# An antibody Fv against Pyrococcus abyssi QueD

A helical glutamate stood out in the binding site on the putative 6-carboxy-5,6,7,8-tetrahydropterin synthase (QueD) of Pyrococcus abyssi. In the starting complex, the antibody's heavy-chain framework, CDR-H1 and CDR-H3 all converged on this one residue.

Target sequence: MKRVVSIKRRIYWTKEFDSSHFLELEYESKCRRLHGHTYRVEVEIEGEPNEHGMIFDFNHLSELIKTLDHKVIVSEKWVRYEEGYVLIEKNDKLLKLPRSEVVVIDKPNVTAEYIAEWISERILENAGENVREIRVRVWEDPRSYAEITLTLKPQGS

Starting Fv: VH: QVQLVESGGGVVQPGRSLRLSCTASGFIFSYYRMHWVRQAPAKGLEWVATISSDASKKQYADSVEGRFTFSRDNSQDTLYLQLNSLRPEDTAVYYCAKIWMENEWYFDYWGQGTMVTVSS VL: AIRMTQSPSSFSASTGDRVTITCRASHGISNYVAWYQQKSGKAPKFLIYKASTLQLGVPSRFSGSGSGTDFTLTINSLQSEDFATYYCQQLYSYPLTFGQGTRVEIT

Backbone model:
């Protein structure tokens, strides 16, 4: 007698990171000012264990989030580079910061939605054929989050 | 699984033109800055050009500026490099590549390359 | 443009050897250096960024060090799959530039 029909495997991981940003908005908002959040990121990955018995390496997730931690996150649309520095011009701001203190993302704005997309894409780049789903939630306060879910085909091509 | 596939190489005479293509899969192409890097036979690597995700910012190596034009079609996940006024020193394998992020300019994924030979 | 100079241009080695490749920048570039491995007929493979941080999946026998103008790539206990050409690259400023390569050959 077989009582198990199928097995579904999922891992969960979470970490907080501290970053500052501002939004490009056509209307007045406090979010247009440079300000900070303690973000919480939640990652769920569904798939089968790889040759090492892991669906995805938690160390990769930890290293990825370290990239964002204690940084100013800005859109590439607002920046130019001067040897070792990032110059940021937008919303009547002009900032010159060491390049190591900035994360430049290739998104049109720095919303929780785009941060979640940026994270999900870096996870996808390191996901093997064994991964079926990647889910990323980014909380910018205790009450609200943005979520991105990537559903993957089990065959590469 | 990130995949980049170049095409359009061939043998041409000096002064002629070619158009190279690179098709991308396994990532959200429209979100990434892309590059071309070339390698002459038995020589080292040379960065050629970069294009922003929306094609609004482009830069070229001095050796090709004014002759090469980089473009992209985000609806087709495809890059194009127009090679005009080709010279024998442009003979190389041409790779498309992506950087990991906008201010970390290392090439984490490369295509297989396409060969361009410029000779009489 | 920032020039990257590798040494040696080539050398012969045996499996199990410790291999050291150096790269020198014409300008101070902090730790903005990456290293690549290229086997004949193939595209370069990314190994190391920020002078010393190994890419995920790169064997621990590879290591990088250096800051400023002088950088090294070390392979402890060379394996048969490590015979290849190695390139350093500066990622400090455009135009991005590579060293001329170091070919590691079997004796």
């Amino acid at each position: 007698m077989k009582r198990v029909v199928s097995i579904k495997r999922r891992i969960y991981w979470t970490k907080e990171f501290d970053s500052s940003h501002f939004l490009e908005l056509e209307y007045e908002s406090k979010c247009r000012r440079l300000h900070g959040h303690t973000y919480r990121v939640e990652v769920e990955i569904e798939g089968e264990p790889n040759e090492h018995g892991m669906i995805f390496d938690f160390n990769h997730l930890s290293e990825l989030i370290k990239t964002l931690d204690h940084k100013v996150i800005v859109s590439e649309k607002w920046v130019r580079y001067e040897e070792g520095y990032v110059l940021i011009e937008k919303n009547d701001k002009l900032l010159k910061l060491p390049r190591s203190e900035v994360v430049v993302i290739d998104k049109p704005n720095v919303t929780a939605e785009y941060i979640a997309e940026w994270i999900s894409e870096r996870i996808l780049e390191n996901a093997g054929e064994n991964v079926r789903e990647i889910r990323v939630r980014v909380w910018e306060d205790p009450r609200s989050y943005a979520e991105i879910t990537l559903t993957l085909k089990p065959q590469g091509s | 699984q990130v995949q980049l596939v170049e095409s359009g190489g061939g043998v041409v005479q000096p002064g002629r033109s070619l158009r190279l293509s690179c098709t991308a899969s396994g990532f959200i192409f429209s979100y990434y800055r892309m590059h071309w890097v070339r390698q002459a036979p038995a020589k080292g690597l040379e960065w050629v050009a970069t294009i922003s995700s929306d094609a609004s910012k482009k830069q070229y190596a001095d050796s090709v500026e004014g002759r090469f034009t980089f473009s992209r079609d985000n609806s087709q996940d495809t890059l194009y490099l127009q090679l005009n006024s080709l010279r024998p020193e442009d003979t190389a394998v041409y790779y498309c590549a992506k950087i990991w992020m906008e201010n970390e300019w290392y090439f984490d994924y490369w295509g297989q390359g396409t060969m361009v030979t410029v000779s009489s | 443009a920032i020039r990257m100079t590798q040494s040696p241009s080539s050398f012969s080695a045996s499996t199990g050897d410790r291999v050291t490749i150096t790269c020198r920048a014409s300008h101070g570039i902090s730790n903005y250096v990456a290293w690549y491995q290229q086997k004949s007929g193939k595209a370069p493979k990314f190994l190391i960024y920020k002078a010393s941080t190994l890419q995920l999946g790169v064997p621990s026998r590879f290591s990088g060090s250096g800051s400023g103008t002088d950088f090294t790539l070390t392979i402890n206990s060379l394996q048969s799959e490590d015979f290849a050409t190695y390139y350093c690259q500066q990622l400090y400023s455009y135009p991005l530039t590579f060293g001329q390569g170091t070919r590691v050959e079997i004796t």

Every complex was computed, so the structures and binding outcomes were predictions rather than measurements. Antibody residues carry the label VH or VL, and unlabelled residues, such as that glutamate, Glu125, belong to the target. Numbering is sequential along each chain and follows no antibody scheme. Each trial made one substitution in the parent sequence, meaning the best design up to that point.

## CDR-H3 beside the target helices

In trial 1, VH W100E gave a large predicted loss and was discarded. The tryptophan had rested against Thr67 and Arg122, with its backbone hydrogen-bonded to Arg122. The glutamate variant could not be placed reliably on the target. A nearby arginine might seem to invite an acid, but a carboxylate probably could not replace the broad packing surface of an indole ring.

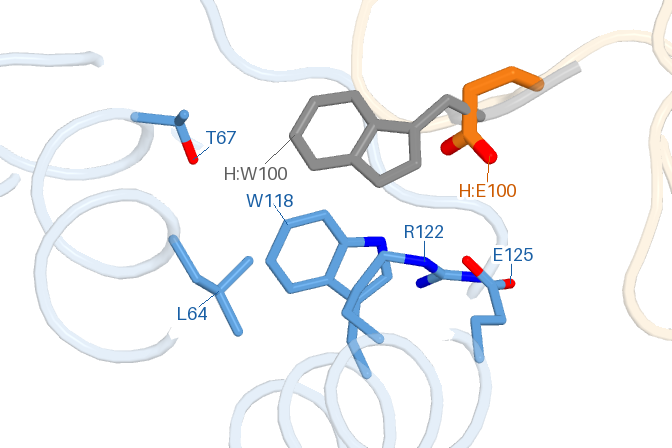
VH W100E is shown with the old side chain in gray, the new one in orange, and target Leu64, Thr67, Trp118, Arg122 and Glu125 in blue. The close-ups each come from a single predicted structure, whose polar contacts are dashed; some don't hold up in repeat predictions, and the text doesn't count them.

## CDR-L1 opposite Glu83

VL H27I, in trial 2, was predicted to be tolerated, and the parent sequence stayed as it was. Neither histidine nor isoleucine kept a steady contact with the target, so the added hydrophobic surface apparently had nothing to rest against.

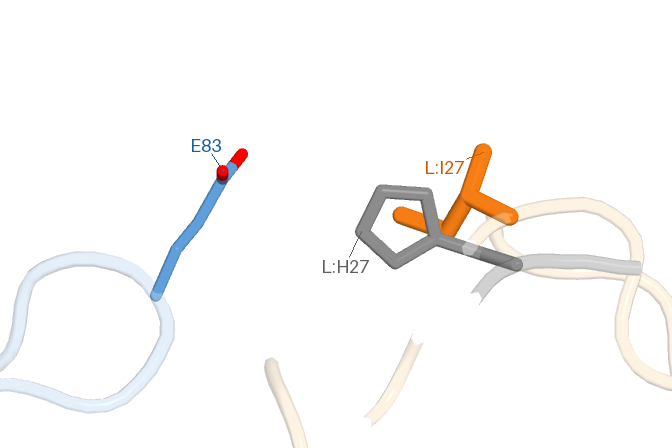
VL H27I is shown near target Glu83.

Trial 3, VL H27R, left predicted binding about the same and was not kept. Arginine formed a salt bridge with Glu83, and a few VH contacts appeared elsewhere. However, the bridges from VH Arg33 to Glu76 and VH Asp54 to Lys77 disappeared, as did a hydrogen bond from VH Tyr31 to Glu117. These changes may have cancelled out.

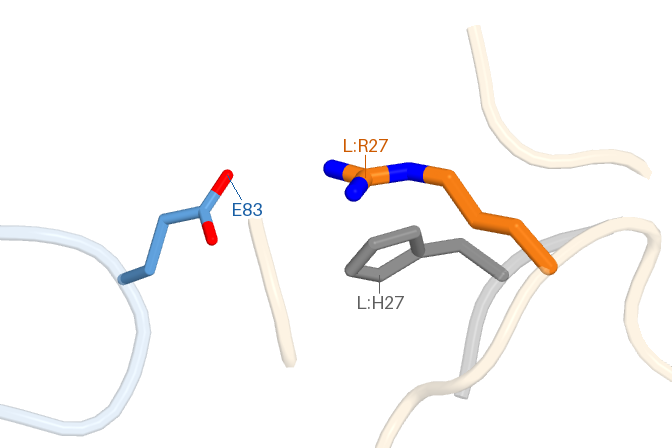
VL H27R is drawn with target Glu83.

With VL H27K, trial 4 produced a better predicted binder, which became the parent sequence. Lysine also bridged to Glu83, where histidine had made no lasting contact, and only the packing of VH Met101 against Thr67 was lost. Since both basic residues reached Glu83, charge alone did not explain the difference. Lysine may have made the pair with less disturbance to the remaining interface.

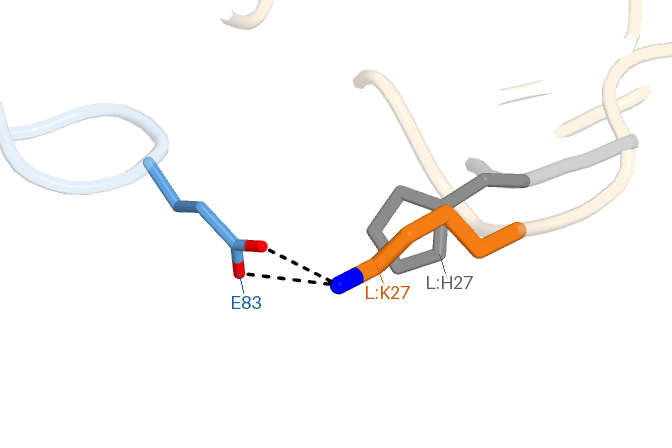
VL H27K appears beside target Glu83.

## The middle and base of CDR-H3

VH N103W was predicted to be severely damaging in trial 5 and was rejected. Asparagine had fitted against Tyr81, Arg99 and Val104 while hydrogen-bonding to the backbone of Arg99, Val102 and Val104. No trustworthy complex emerged with tryptophan. Bonds to a target's backbone demand precise geometry, which a small amide could probably meet and a bulky ring could not.

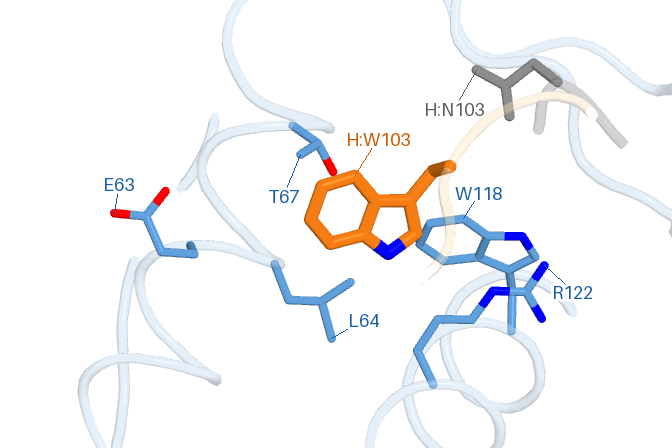
VH N103W is shown with target Glu63, Leu64, Thr67, Trp118 and Arg122, with the old binder laid onto the new pose.

Trial 6 tested VH K98Q and yielded a far poorer predicted binder, leaving the parent sequence unchanged. Lysine had formed a salt bridge with Glu125, whereas the glutamine variant's position on the target was uncertain. VH Asp108 also lay near Glu125, so the positive charge may have both held the target and eased repulsion between the acids.

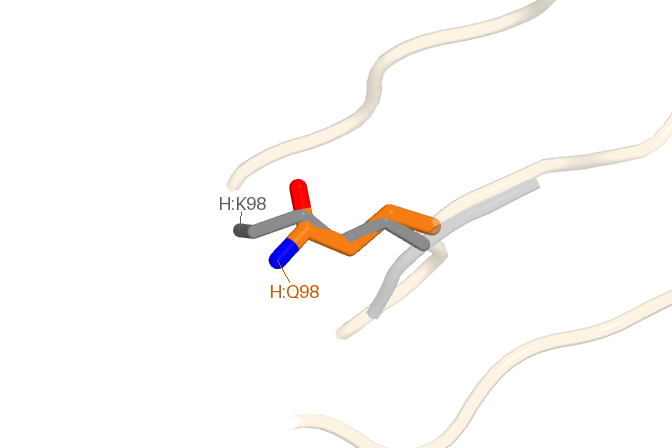
VH K98Q is shown with the old binder overlaid on the new pose and no target residue close enough to draw.

## CDR-H2 and CDR-L2

In trial 7, VH S53Y brought a predicted gain and was carried forward. Serine had only grazed Asp106, but tyrosine lay against Glu76, Lys77, Asp106 and Lys107. Charged side chains have hydrocarbon stems that can support an aromatic ring, and the tyrosine plausibly filled space among them. Elsewhere, VH Ile28 reached Leu150, VH Ser56 hydrogen-bonded to Lys77 and VH Met101 regained Thr67, while the backbone of VH Glu102 lost its bond to Tyr81.

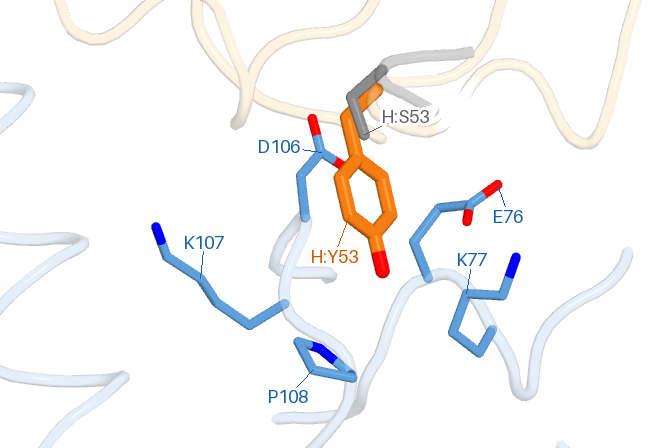
VH S53Y is shown among target Glu76, Lys77, Asp106, Lys107 and Pro108.

VL L56D, in trial 8, caused a large predicted loss and was dropped. Leucine had merely brushed His60, yet the aspartate variant had no dependable binding arrangement. So light a contact did not explain so large an effect, although stripping water from a carboxylate at the interface could have contributed.

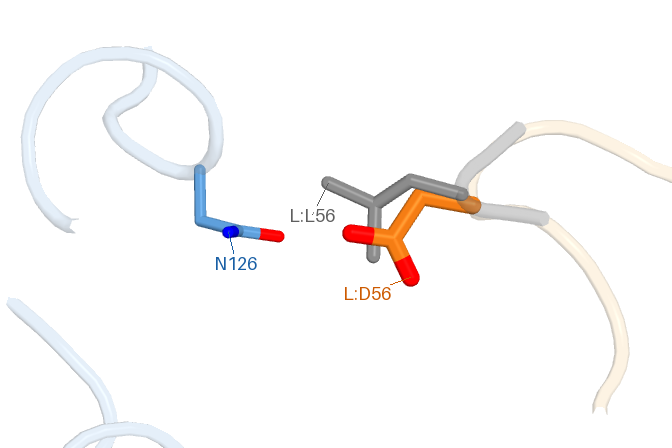
VL L56D is drawn with target Asn126, with the old binder superposed on the new pose.

## The CDR-H3 base opposite Glu125

Trial 9 introduced VH K98N, which was predicted to be highly damaging and was not retained. In this parent sequence, lysine both leaned on Glu125 and paired with its charge. Asparagine, shorter and neutral, gave no reliable complex, consistent with a need for charge, reach or both.

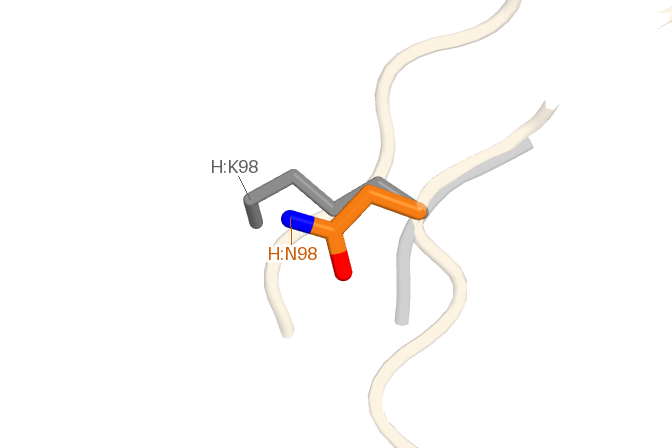
VH K98N appears with the old binder laid onto the new pose and no target residue within drawing distance.

Trial 10 repeated VH K98Q, now alongside VH Tyr53, and again gave a far poorer predicted binder. No credible arrangement replaced the one in which lysine had engaged Glu125, and lysine stayed. Since the longer amide fared as badly as the shorter, the missing charge was the likeliest shared cause.

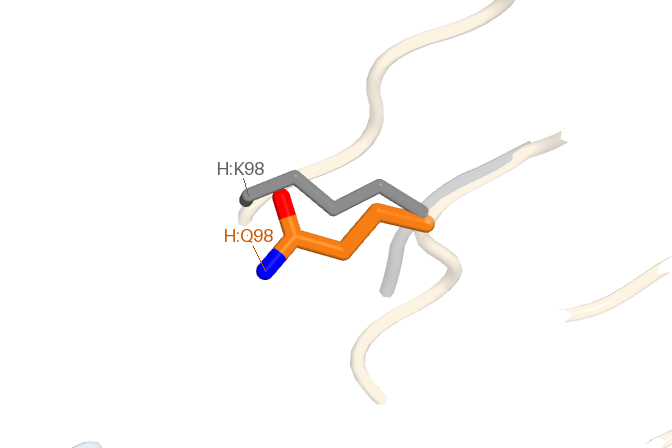
VH K98Q is shown with the old binder superposed on the new pose, without any target residue near enough to include.

## CDR-H1 near Lys107 and Glu121

VH Y31G was predicted to be strongly advantageous in trial 11 and entered the parent sequence. Tyrosine had pressed against Lys107 and Glu121, while glycine only skimmed those residues, Asp106 and Arg122. Neighbouring VH Tyr32 gained a hydrogen bond to the Glu121 backbone, and VH Lys98 lost its packing against Glu125 but kept the salt bridge. These contacts hardly accounted for the size of the gain. Removing the ring may have relieved crowding, or glycine's flexibility may have let the loop settle more comfortably.

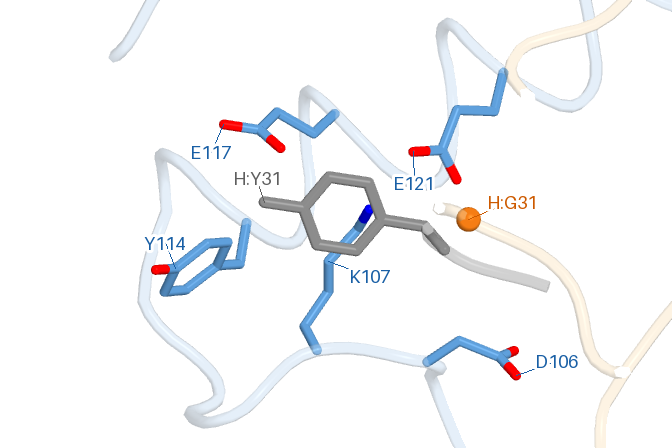
VH Y31G is shown with target Asp106, Lys107, Tyr114, Glu117 and Glu121.

## The acidic patch at Glu76 and Asp106

A predicted loss followed VH E102Y in trial 12, so glutamate remained. It had sat against Glu76, Val104 and Asp106 despite the like charges. Tyrosine instead contacted Thr67 and Trp118, while VH Val2 and VH Tyr32 lost packing on the Glu125 helix. The ring may have fitted the original space poorly and shifted the interface, at a cost that new hydrogen bonds elsewhere did not repay.

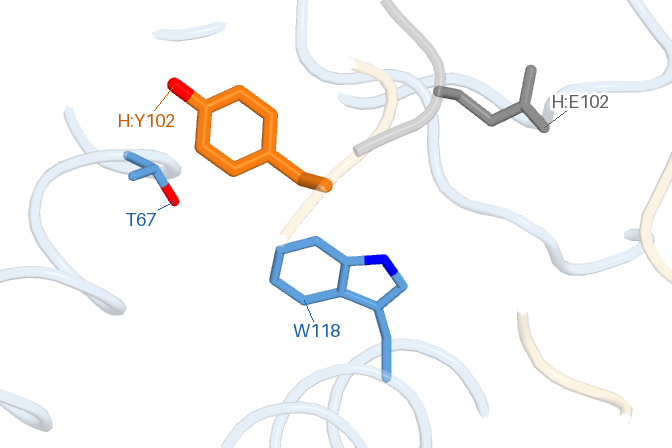
VH E102Y is drawn with target Thr67 and Trp118, with the old binder overlaid on the new pose.

In trial 13, VH E102Q was predicted to be roughly neutral and was not adopted. Glutamine kept glutamate's packing partners, removed the like-charge pairing and hydrogen-bonded to Asp106. Among other shifts, however, VH Lys57 lost its salt bridge with Glu76 and VH Trp100 left Thr67, which may have offset the local benefit.

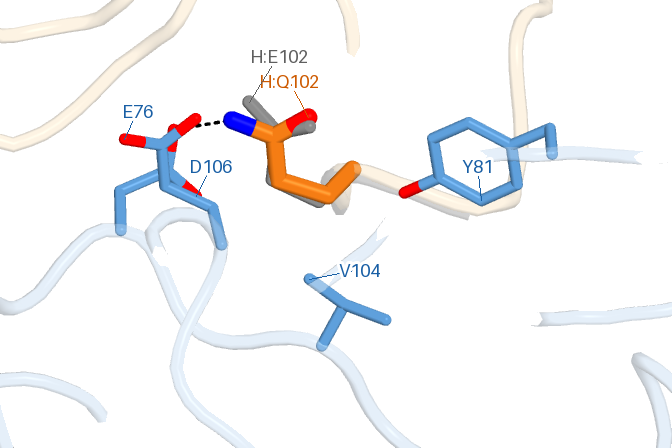
VH E102Q appears among target Glu76, Tyr81, Val104 and Asp106.

VH S52R made a poorer predicted binder in trial 14 and was set aside. Serine had scarcely reached Glu76. Arginine bridged to it and lay against both Glu76 and Lys77, bringing two positive charges together. That repulsion, with lost packing of VH Tyr53 on Glu76 and VH Tyr32 on Glu125, may have outweighed the new bridge.

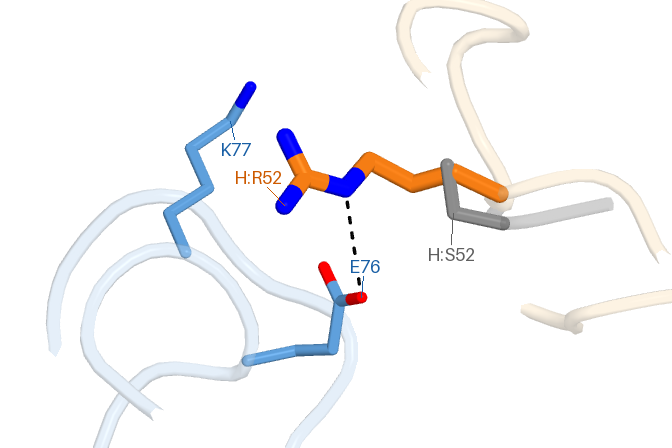
VH S52R is shown beside target Glu76 and Lys77.

## The whole interface

The best design in the series combined VL H27K, VH S53Y and VH Y31G. It was a far better predicted binder than the start, with a confidently modelled interface.

Final Fv: VH: QVQLVESGGGVVQPGRSLRLSCTASGFIFSGYRMHWVRQAPAKGLEWVATISYDASKKQYADSVEGRFTFSRDNSQDTLYLQLNSLRPEDTAVYYCAKIWMENEWYFDYWGQGTMVTVSS VL: AIRMTQSPSSFSASTGDRVTITCRASKGISNYVAWYQQKSGKAPKFLIYKASTLQLGVPSRFSGSGSGTDFTLTINSLQSEDFATYYCQQLYSYPLTFGQGTRVEIT

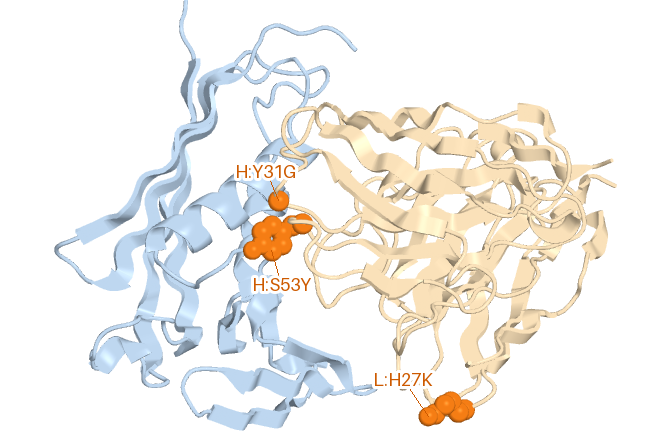
The final complex is shown with the target in pale blue, the binder in pale orange and the side chains that differ from the start as orange spheres.

The predictions favored an interface built on CDR-H3, with a positive lysine at VH 98 for Glu125, a broad aromatic at VH 100 against Thr67 and Arg122, and a small amide at VH 103 for the target backbone. Around that core, they favored glycine at VH 31, tyrosine at VH 53 across the charged patch, and lysine at VL 27 opposite Glu83. VH 102 accepted either glutamate or glutamine.

They disfavored neutral amides at VH 98, acids in place of VH Trp100 or VL Leu56, large rings at VH 102 or VH 103, and arginine at VH 52, where reaching Glu76 also meant approaching Lys77.